Antibody substitutions on a helical face of a ParA family protein

The antibody Fv covered a mostly helical surface of a ParA family protein, where exposed hydrophobic and aromatic side chains lay among charged ones. All structures and outcomes here were computed, with effects on binding inferred from models of the complex rather than measured.

Target sequence: MIISVINKKGGVGKTSFSFSIAKDLDLFLQSNDSSIIEQIYPNKAKISASPQLLDNCVFDFGGFVDRGILDIIKESDFVIVPCTTIYNSILRTIETILEIKKVNLNIIVLITDWTSENDKIYTLEMLESNFTDLDFYFFKRSKILENSMKTGASFKELTEESGLTRMSYAVFYKEYQRLLNTLKGN

Starting heavy and light chains: VH: QVQLVQSGAEVKKPGSSVKVSCKASGGTYFAFFIGWVRQAPGQGLEWVGSVFIFGGKANYARKFQGRVTITADKSSNIAYMELTSLRFEDTAVYYCARNEFNIDEEKATVHFEDLAVWGQGTTVTVSS VL: QSALTQPPSASGSPGQSVTISCTGTYNEDGDIDIVSWYQQHAGKVPKLMIFEDSNRPSGVPDRFSGSKSGNTASLTVSGLQAEDEADYYCSSLDISTLIVVFGGGTKLTVL

Predicted complex (target, then binder):
Amino acid sequence: MIISVINKKGGVGKTSFSFSIAKDLDLFLQSNDSSIIEQIYPNKAKISASPQLLDNCVFDFGGFVDRGILDIIKESDFVIVPCTTIYNSILRTIETILEIKKVNLNIIVLITDWTSENDKIYTLEMLESNFTDLDFYFFKRSKILENSMKTGASFKELTEESGLTRMSYAVFYKEYQRLLNTLKGN
Amino acid sequence: QVQLVQSGAEVKKPGSSVKVSCKASGGTYFAFFIGWVRQAPGQGLEWVGSVFIFGGKANYARKFQGRVTITADKSSNIAYMELTSLRFEDTAVYYCARNEFNIDEEKATVHFEDLAVWGQGTTVTVSS
Amino acid sequence: QSALTQPPSASGSPGQSVTISCTGTYNEDGDIDIVSWYQQHAGKVPKLMIFEDSNRPSGVPDRFSGSKSGNTASLTVSGLQAEDEADYYCSSLDISTLIVVFGGGTKLTVL
């Protein structure tokens, strides 16, 4: 199983989702971006300017899409594109999808960090006016992303830590489980 | 091609309100905003605010906050600007204007042309 | 909100080049982000001449060029023609808030 997580825009939650998906599906993790993944996911995470195509791996791609990135995306079973509701994030998401669709059509969009229903709907409509047949998942603003990277626990591990965390993260985790089920073919 | 058609000229007394409409017709359907710009006689262009047709999210210039309401009716593609507590200084031509997208699929780039299409303007005169 | 400063007037003879500056002044919202330029002939609606700092819409002659460095943007009109006599406005768009600020305008006279 090969999963790529990519957006030209920073600050959209790529690394947080990449880490949790990798850990919760027991996959390796490679990134071309600077982050703490080698510290929080030891022995299974690697940072490299030139990630190596490897089965059972999540790839966290930042920055401009080059030929090496496209070669890995071409072989991915799924390409995940996190997008916030900020207008510039939506524009960069459109550009990212335009590049990816040249080599892979299995594109999942995560509309992340939304706080108002109107901003969520507006973002969805901008993306759907430009693309057909995208799969969407919706993640309301949550501290789980920050807490995951801070503690080195995945979204699953944080949510299952206690009764309080199960309640606090319930809405977020329900959508995340739906995403994991899609990635596993369930 | 997109066209913007505004409501007709208005003469108002100080302290009253005015509501100007802007109807978008033609063009490919995109999420977009309608901006409102005014120009007093012999003066420059001044931003009033904007609204997204989808979702109805409005943004206002600080000078007009509290006196202006900008709304949109998605079903009719009409945006409205309402300015209250009118003063003599509010005498101006009020324009609506719209952004355009340009998508280059080969380069995978999106170009944003703000205020690419302008309405004909609506003259609002505030006099006693 | 930012303020944008333009010279109130500029002039040139036919065939010359004229540059109009647009300089941001900091306040709470201080940065020039996306710069556009508008041309307005007397009694007409404004027309977009430059978008995204330096790009020309379809139908705008290539003798109109835009640039931006730091907090200063410039519109250059080369090969001046009589029809270029108009008012020119810069604008700054904050892409995250979609707030627009206009400069005060520059009256370009072709001598």

Numbering runs sequentially along each chain, without an antibody numbering scheme. Each round was compared with the incumbent, the best design up to that point.

Round 1. Heavy A108L with light L98R had a strongly negative predicted effect. Heavy A108, in CDR-H3, had rested against target L98 and E99, and light L98, in CDR-L3, against target Y87. The variant could not be placed reliably, so its contacts were unknown. Added bulk at the first site or charge at the second might have been responsible.

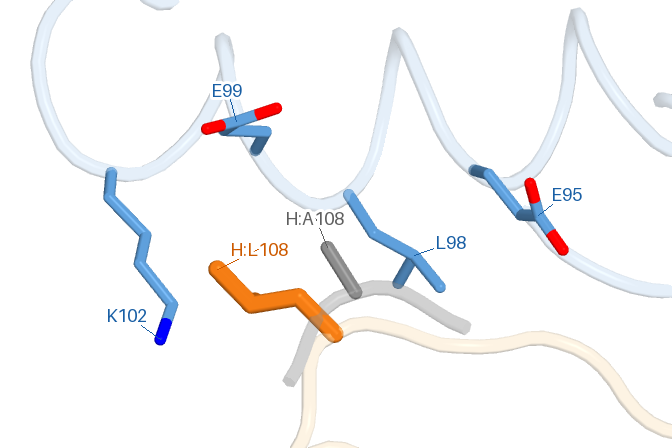
Heavy A108L near target E95, L98, E99 and K102, with the old side chain gray, the new one orange and target residues blue. Throughout, dashed lines are the polar contacts of just the one model drawn; the text goes by what most predictions agree on, which may be fewer bonds.

Round 2. For heavy A31L and F101A, the predicted effect was positive, and the pair entered the incumbent. In CDR-H1, A31 had lain against target M126, whereas the leucine found no consistent partner. In CDR-H3, F101 had covered target Y87 and L91, while alanine only grazed Y87. These thinner contacts did not explain the gain, although removing a large ring may have let the loops settle differently.

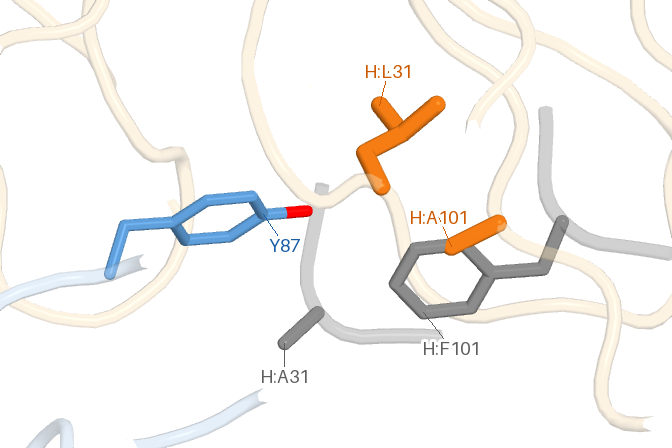
Heavy A31L and F101A near target Y87, with the old binder overlaid on the new pose.

Round 3. Heavy I103T and light I95P together were sharply negative in the prediction. Heavy I103 had only brushed target I94, L98 and N130, but light I95 had sat firmly against target Y87, N88 and L91. No dependable pose emerged. Proline restricts the backbone and removes its amide hydrogen, so it may have distorted CDR-L3, though the threonine could also have contributed.

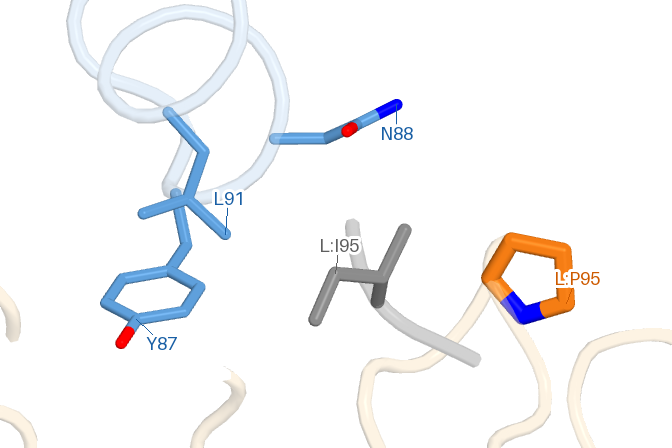
Light I95P near target Y87, N88 and L91, with the variant overlaid on the earlier pose.

Round 4. Pairing heavy A108G with light L98I gave a large negative predicted effect. The model again left the pose unresolved, with no clear replacement for the original contacts to target L98, E99 and Y87. Glycine removes a methyl group and loosens the backbone, while isoleucine branches earlier than leucine. Either could have upset a close fit.

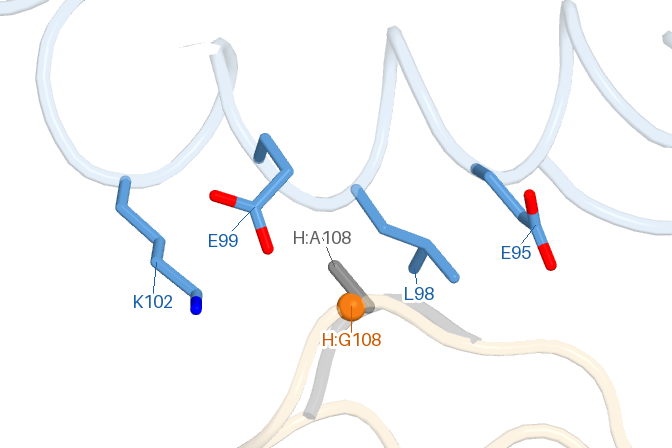
Heavy A108G beside target E95, L98, E99 and K102.

Round 5. The predicted effect of heavy F30R, heavy V110A and light S96D was negative. Arginine lay against target S129 as phenylalanine had. Alanine at heavy 110 kept the backbone hydrogen bond to target E95 but lost valine's packing on I94 and E95. Light D96 gained a hydrogen bond to target N88, which serine had merely skimmed. Lost hydrophobic coverage may have outweighed that bond.

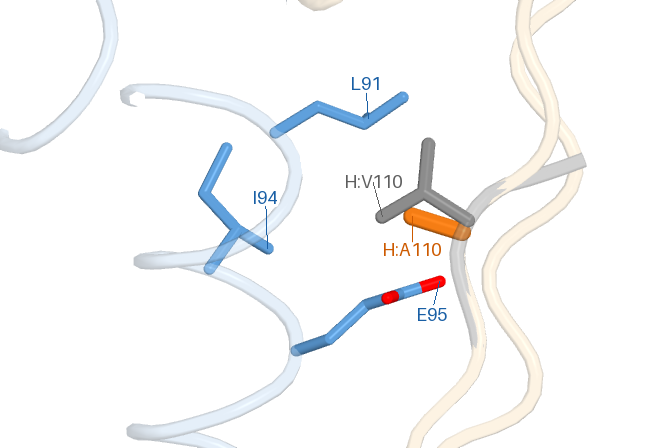
Heavy V110A beside target L91, I94 and E95.

Round 6. Heavy T28N with light I95L was neutral in the prediction, leaving the incumbent in place. Neither residue at heavy 28 engaged the target consistently. Light L95 still packed on target Y87 and N88, and exchanged the L91 contact for a hydrogen bond between its backbone and that of N88. This site apparently tolerated another aliphatic residue of the same size.

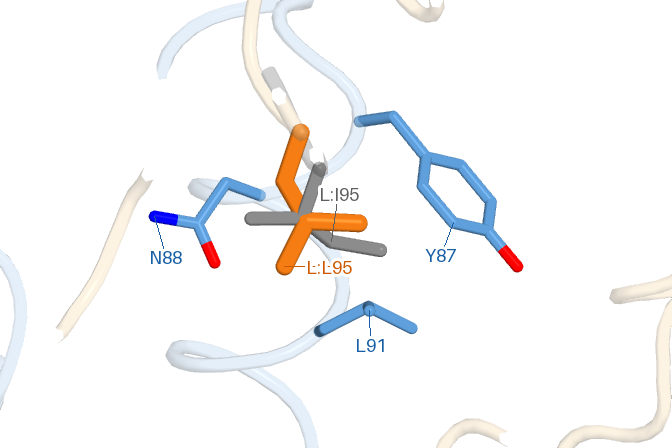
Light I95L beside target Y87, N88 and L91.

Round 7. Combining heavy F54I, heavy E105V and light S96D produced a positive predicted effect, and all three were carried forward. In CDR-H2, I54 packed against target E125, where phenylalanine had made only glancing contact with E125 and Y122. Heavy V105 kept glutamate's contact with target L98, offering a nonpolar partner and removing a negative charge near the acidic E95 and E99. Light D96 bonded to target N88 again and also leaned on I86. Each was a plausible help, but none was tested alone.

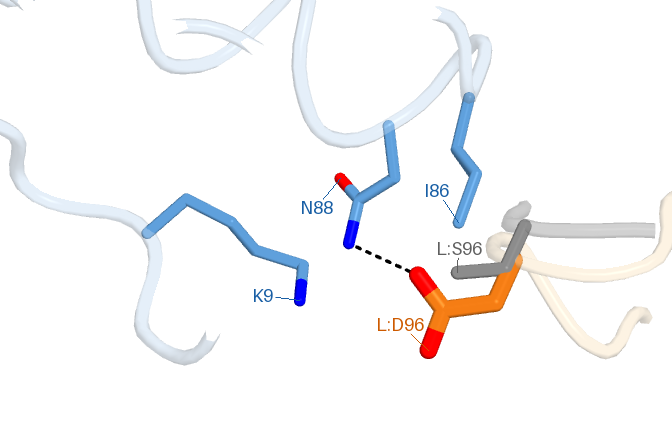
Light S96D beside target K9, I86 and N88.

Round 8. Heavy K57R plus A108N came out negative in the prediction. Arginine kept lysine's hydrogen bond to the target T85 backbone and its contact with Y122, and formed a salt bridge with D119. Asparagine retained alanine's contacts and added a hydrogen bond to target K102. Nearby, heavy E106 lost its backbone bond to K102, which passed to heavy V105, and heavy I103 replaced V105 against target L98. The new polar contacts may therefore have come at the price of a shifted CDR-H3.

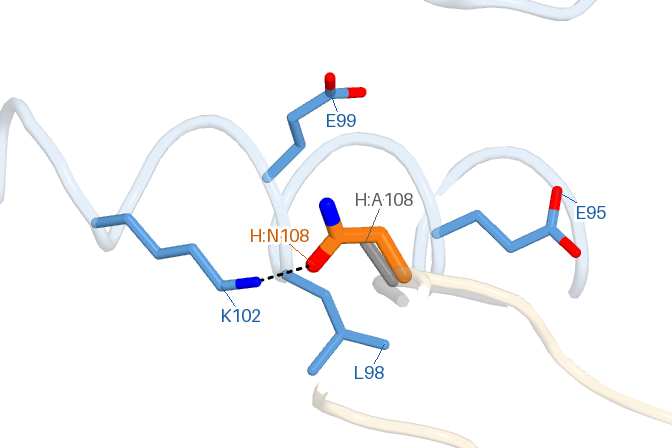
Heavy A108N beside target E95, L98, E99 and K102.

Round 9. With heavy A101I and F112L, the predicted effect was positive, giving a new incumbent. Isoleucine lightly touched target Y87 and L91, where alanine had reached only Y87. At heavy 112, leucine was much looser against Y87 than phenylalanine had been. Heavy F33 now packed on that tyrosine, while heavy L31 lost target L91 and heavy F52 lost Y122. Removing one ring may have allowed another a better approach to Y87.

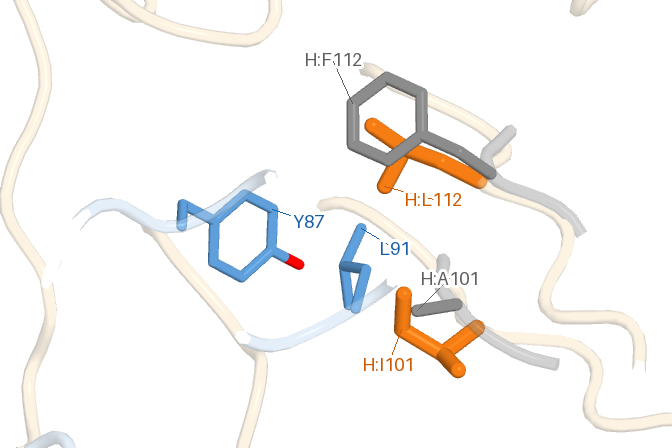
Heavy F112L and A101I beside target Y87 and L91.

Round 10. Heavy F30R and V110A, this time without an accompanying light substitution, had a strongly negative predicted effect. F30 had covered target E125 and S129, but arginine scarcely reached S129. Alanine held on to target E95 and lost I94. Heavy L31 also lost I94 and its backbone bond to target Y87, and heavy F52 left M126. The pair seemed to loosen hydrophobic packing beyond the two substituted sites.

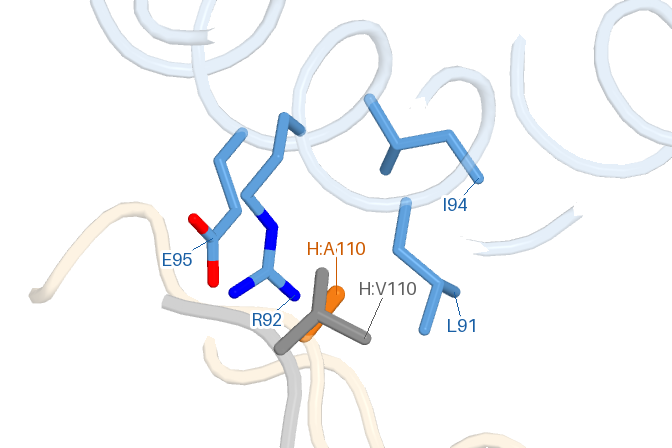
Heavy V110A beside target L91, R92, I94 and E95.

Round 11. Restoring three starting residues through heavy I101F, heavy V105E and light D96S was heavily negative in the prediction. Phenylalanine packed more fully on target Y87 and L91 than isoleucine had, yet heavy F33 and the heavy L31 backbone both lost Y87. Glutamate only skimmed target L98, K101 and K102, giving up valine's firm contact with L98, and serine lost the bond to target N88. As in round 2, closer packing at heavy 101 went with the poorer design.

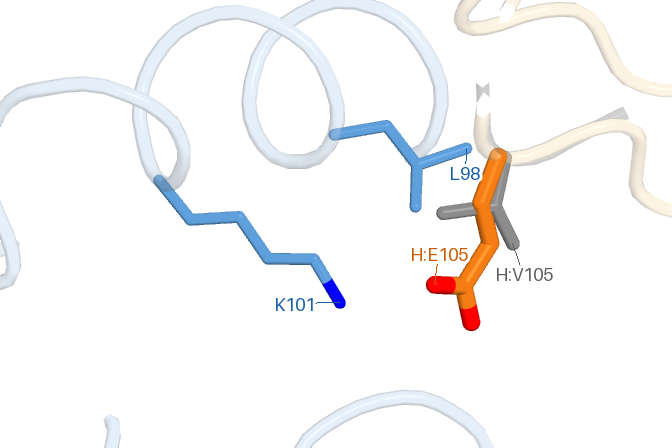
Heavy V105E beside target L98 and K101.

Round 12. A large negative predicted effect followed heavy F30L, heavy V110L and light L98E. Heavy L30 lost the ring's packing on target E125 and S129, only grazing M126 and S129, and the salt bridge from heavy framework K74 to target E125 disappeared. Heavy L110 kept valine's contacts and added target L91. Light E98 stayed against target Y87 and bonded to its backbone. These additions may not have repaid the losses around E125, or the cost of placing a carboxylate beside an aromatic ring.

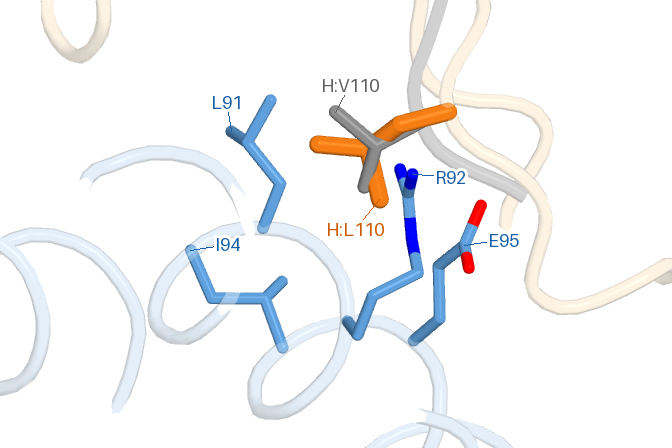
Heavy V110L beside target L91, R92, I94 and E95.

Round 13. For heavy G55P with V110A, the prediction was strongly negative. Proline pressed on target N118 and Y122, which glycine had only brushed. Alanine kept E95 and gained a backbone bond to target R92, but again lost I94. Heavy F52 gained target Y122 and heavy I101 gained Y87, while heavy L31 lost Y87 and I94 and heavy F33 lost Y87. The recurring loss of I94 suggested that alanine was too short, though a stiffer CDR-H2 could also have mattered.

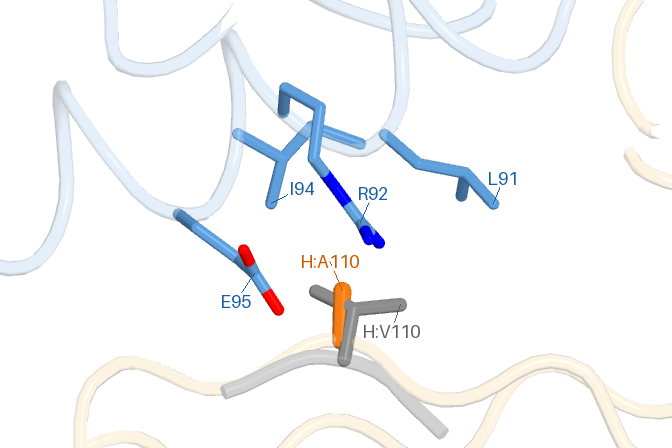
Heavy V110A beside target L91, R92, I94 and E95.

Round 14. Heavy F30L, F33W and G55K together had a negative predicted effect. Leucine left target E125 and S129 for a faint contact with Y122, and tryptophan met target Y87 less closely than phenylalanine had. Lysine reached beyond glycine to lie against target D119 and Y122. Heavy F52 moved from target M126 to Y122, and heavy L31 lost target I94. Heavy K74 again lost its salt bridge, hinting that F30L disturbed the region around target E125.

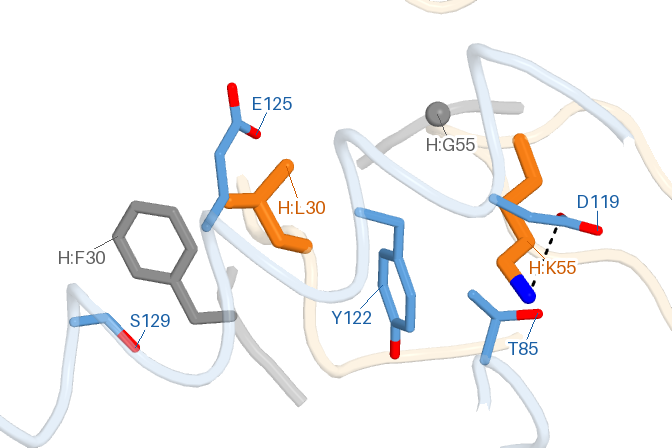
Heavy G55K and F30L near target T85, D119, Y122, E125 and S129.

Round 15. The predicted effect was strongly negative for heavy K57F, V105E and V110H. Phenylalanine made no lasting contact, forfeiting lysine's salt bridge to target D119 and its packing on Y122. Glutamate still lay against target L98. Histidine kept the backbone bond to target E95, added another bond to it, and traded I94 for L91. Heavy F52 gained target Y122 as heavy F33 lost Y87. Losing both a charge pair and the I94 contact probably outweighed the gains.

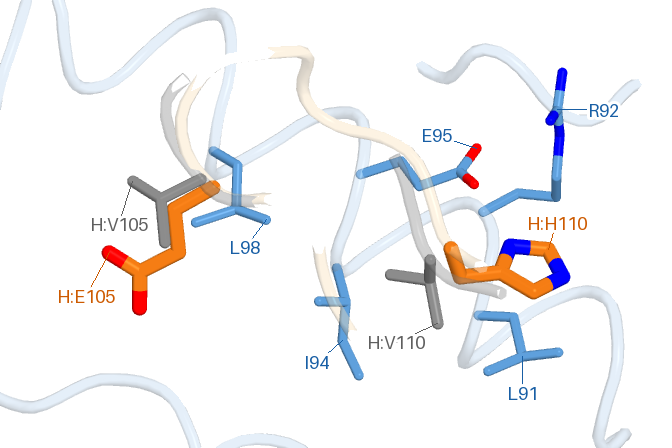
Heavy V110H and V105E near target L91, R92, I94, E95 and L98.

Round 16. Heavy L31Y, A108E and V110R proved deeply negative in the prediction. L31 had packed on target I94 and M126, A108 on L98 and E99, and V110 on I94 and E95, with their backbones bonding to target Y87, K8 and E95 respectively. The variant had no trustworthy pose. All three side chains grew, so crowding was plausible, as was repulsion between heavy E108 and target E99.

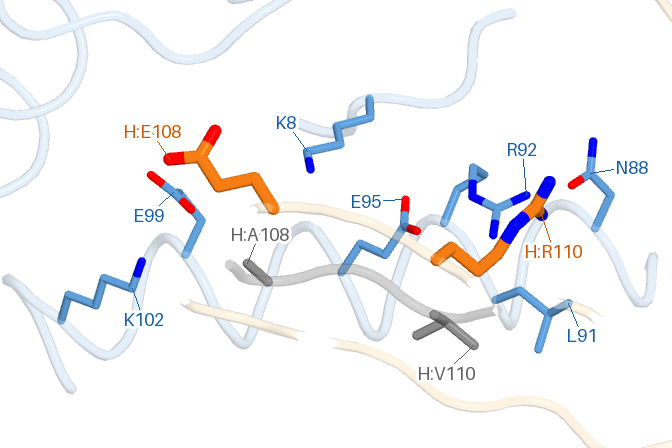
Heavy V110R and A108E near target K8, N88, L91, R92, E95, E99 and K102, with the variant overlaid on the earlier pose.

The best design overall came from round 9. It had a confidently modelled interface and was predicted to bind far better than the start, carrying heavy A31L, F54I, F101I, E105V and F112L, plus light S96D.

Final heavy and light chains: VH: QVQLVQSGAEVKKPGSSVKVSCKASGGTYFLFFIGWVRQAPGQGLEWVGSVFIIGGKANYARKFQGRVTITADKSSNIAYMELTSLRFEDTAVYYCARNEINIDVEKATVHLEDLAVWGQGTTVTVSS VL: QSALTQPPSASGSPGQSVTISCTGTYNEDGDIDIVSWYQQHAGKVPKLMIFEDSNRPSGVPDRFSGSKSGNTASLTVSGLQAEDEADYYCSSLDIDTLIVVFGGGTKLTVL

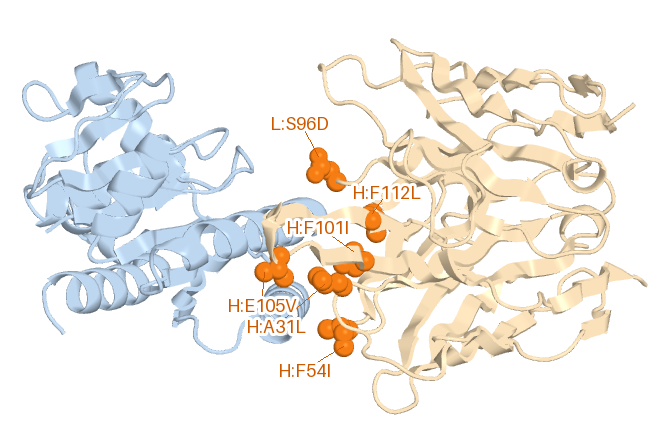
The final complex, with the target pale blue, the binder pale orange and side chains differing from the start as orange spheres.

Because substitutions always came in groups, the preferences at single positions remain inferences. Along target I94, E95, L98 and E99, the predictions favored compact nonpolar side chains: leucine at heavy 31, valine at heavy 105 and 110, and alanine at heavy 108. Backbone hydrogen bonds to target K8, Y87, E95 and K102 accompanied that packing.

Around target Y87, they favored phenylalanines at heavy 33 and 52, a hydrogen bond from heavy N99, and aliphatic residues at heavy 101 and 112 and light 95 and 98. Light D96 supplied a polar partner for target N88. On the neighboring helix, heavy F30 and I54 packed on target E125, while heavy K57 and K74 paired with target D119 and E125.

The predictions argued against replacing heavy F30, G55, K57, A108 or V110, or light L98, since every variant that did so fared worse. They also discouraged proline at light 95 and a return to phenylalanine at heavy 101. Extra hydrogen bonds or bulk were not enough when the surrounding packing was disturbed.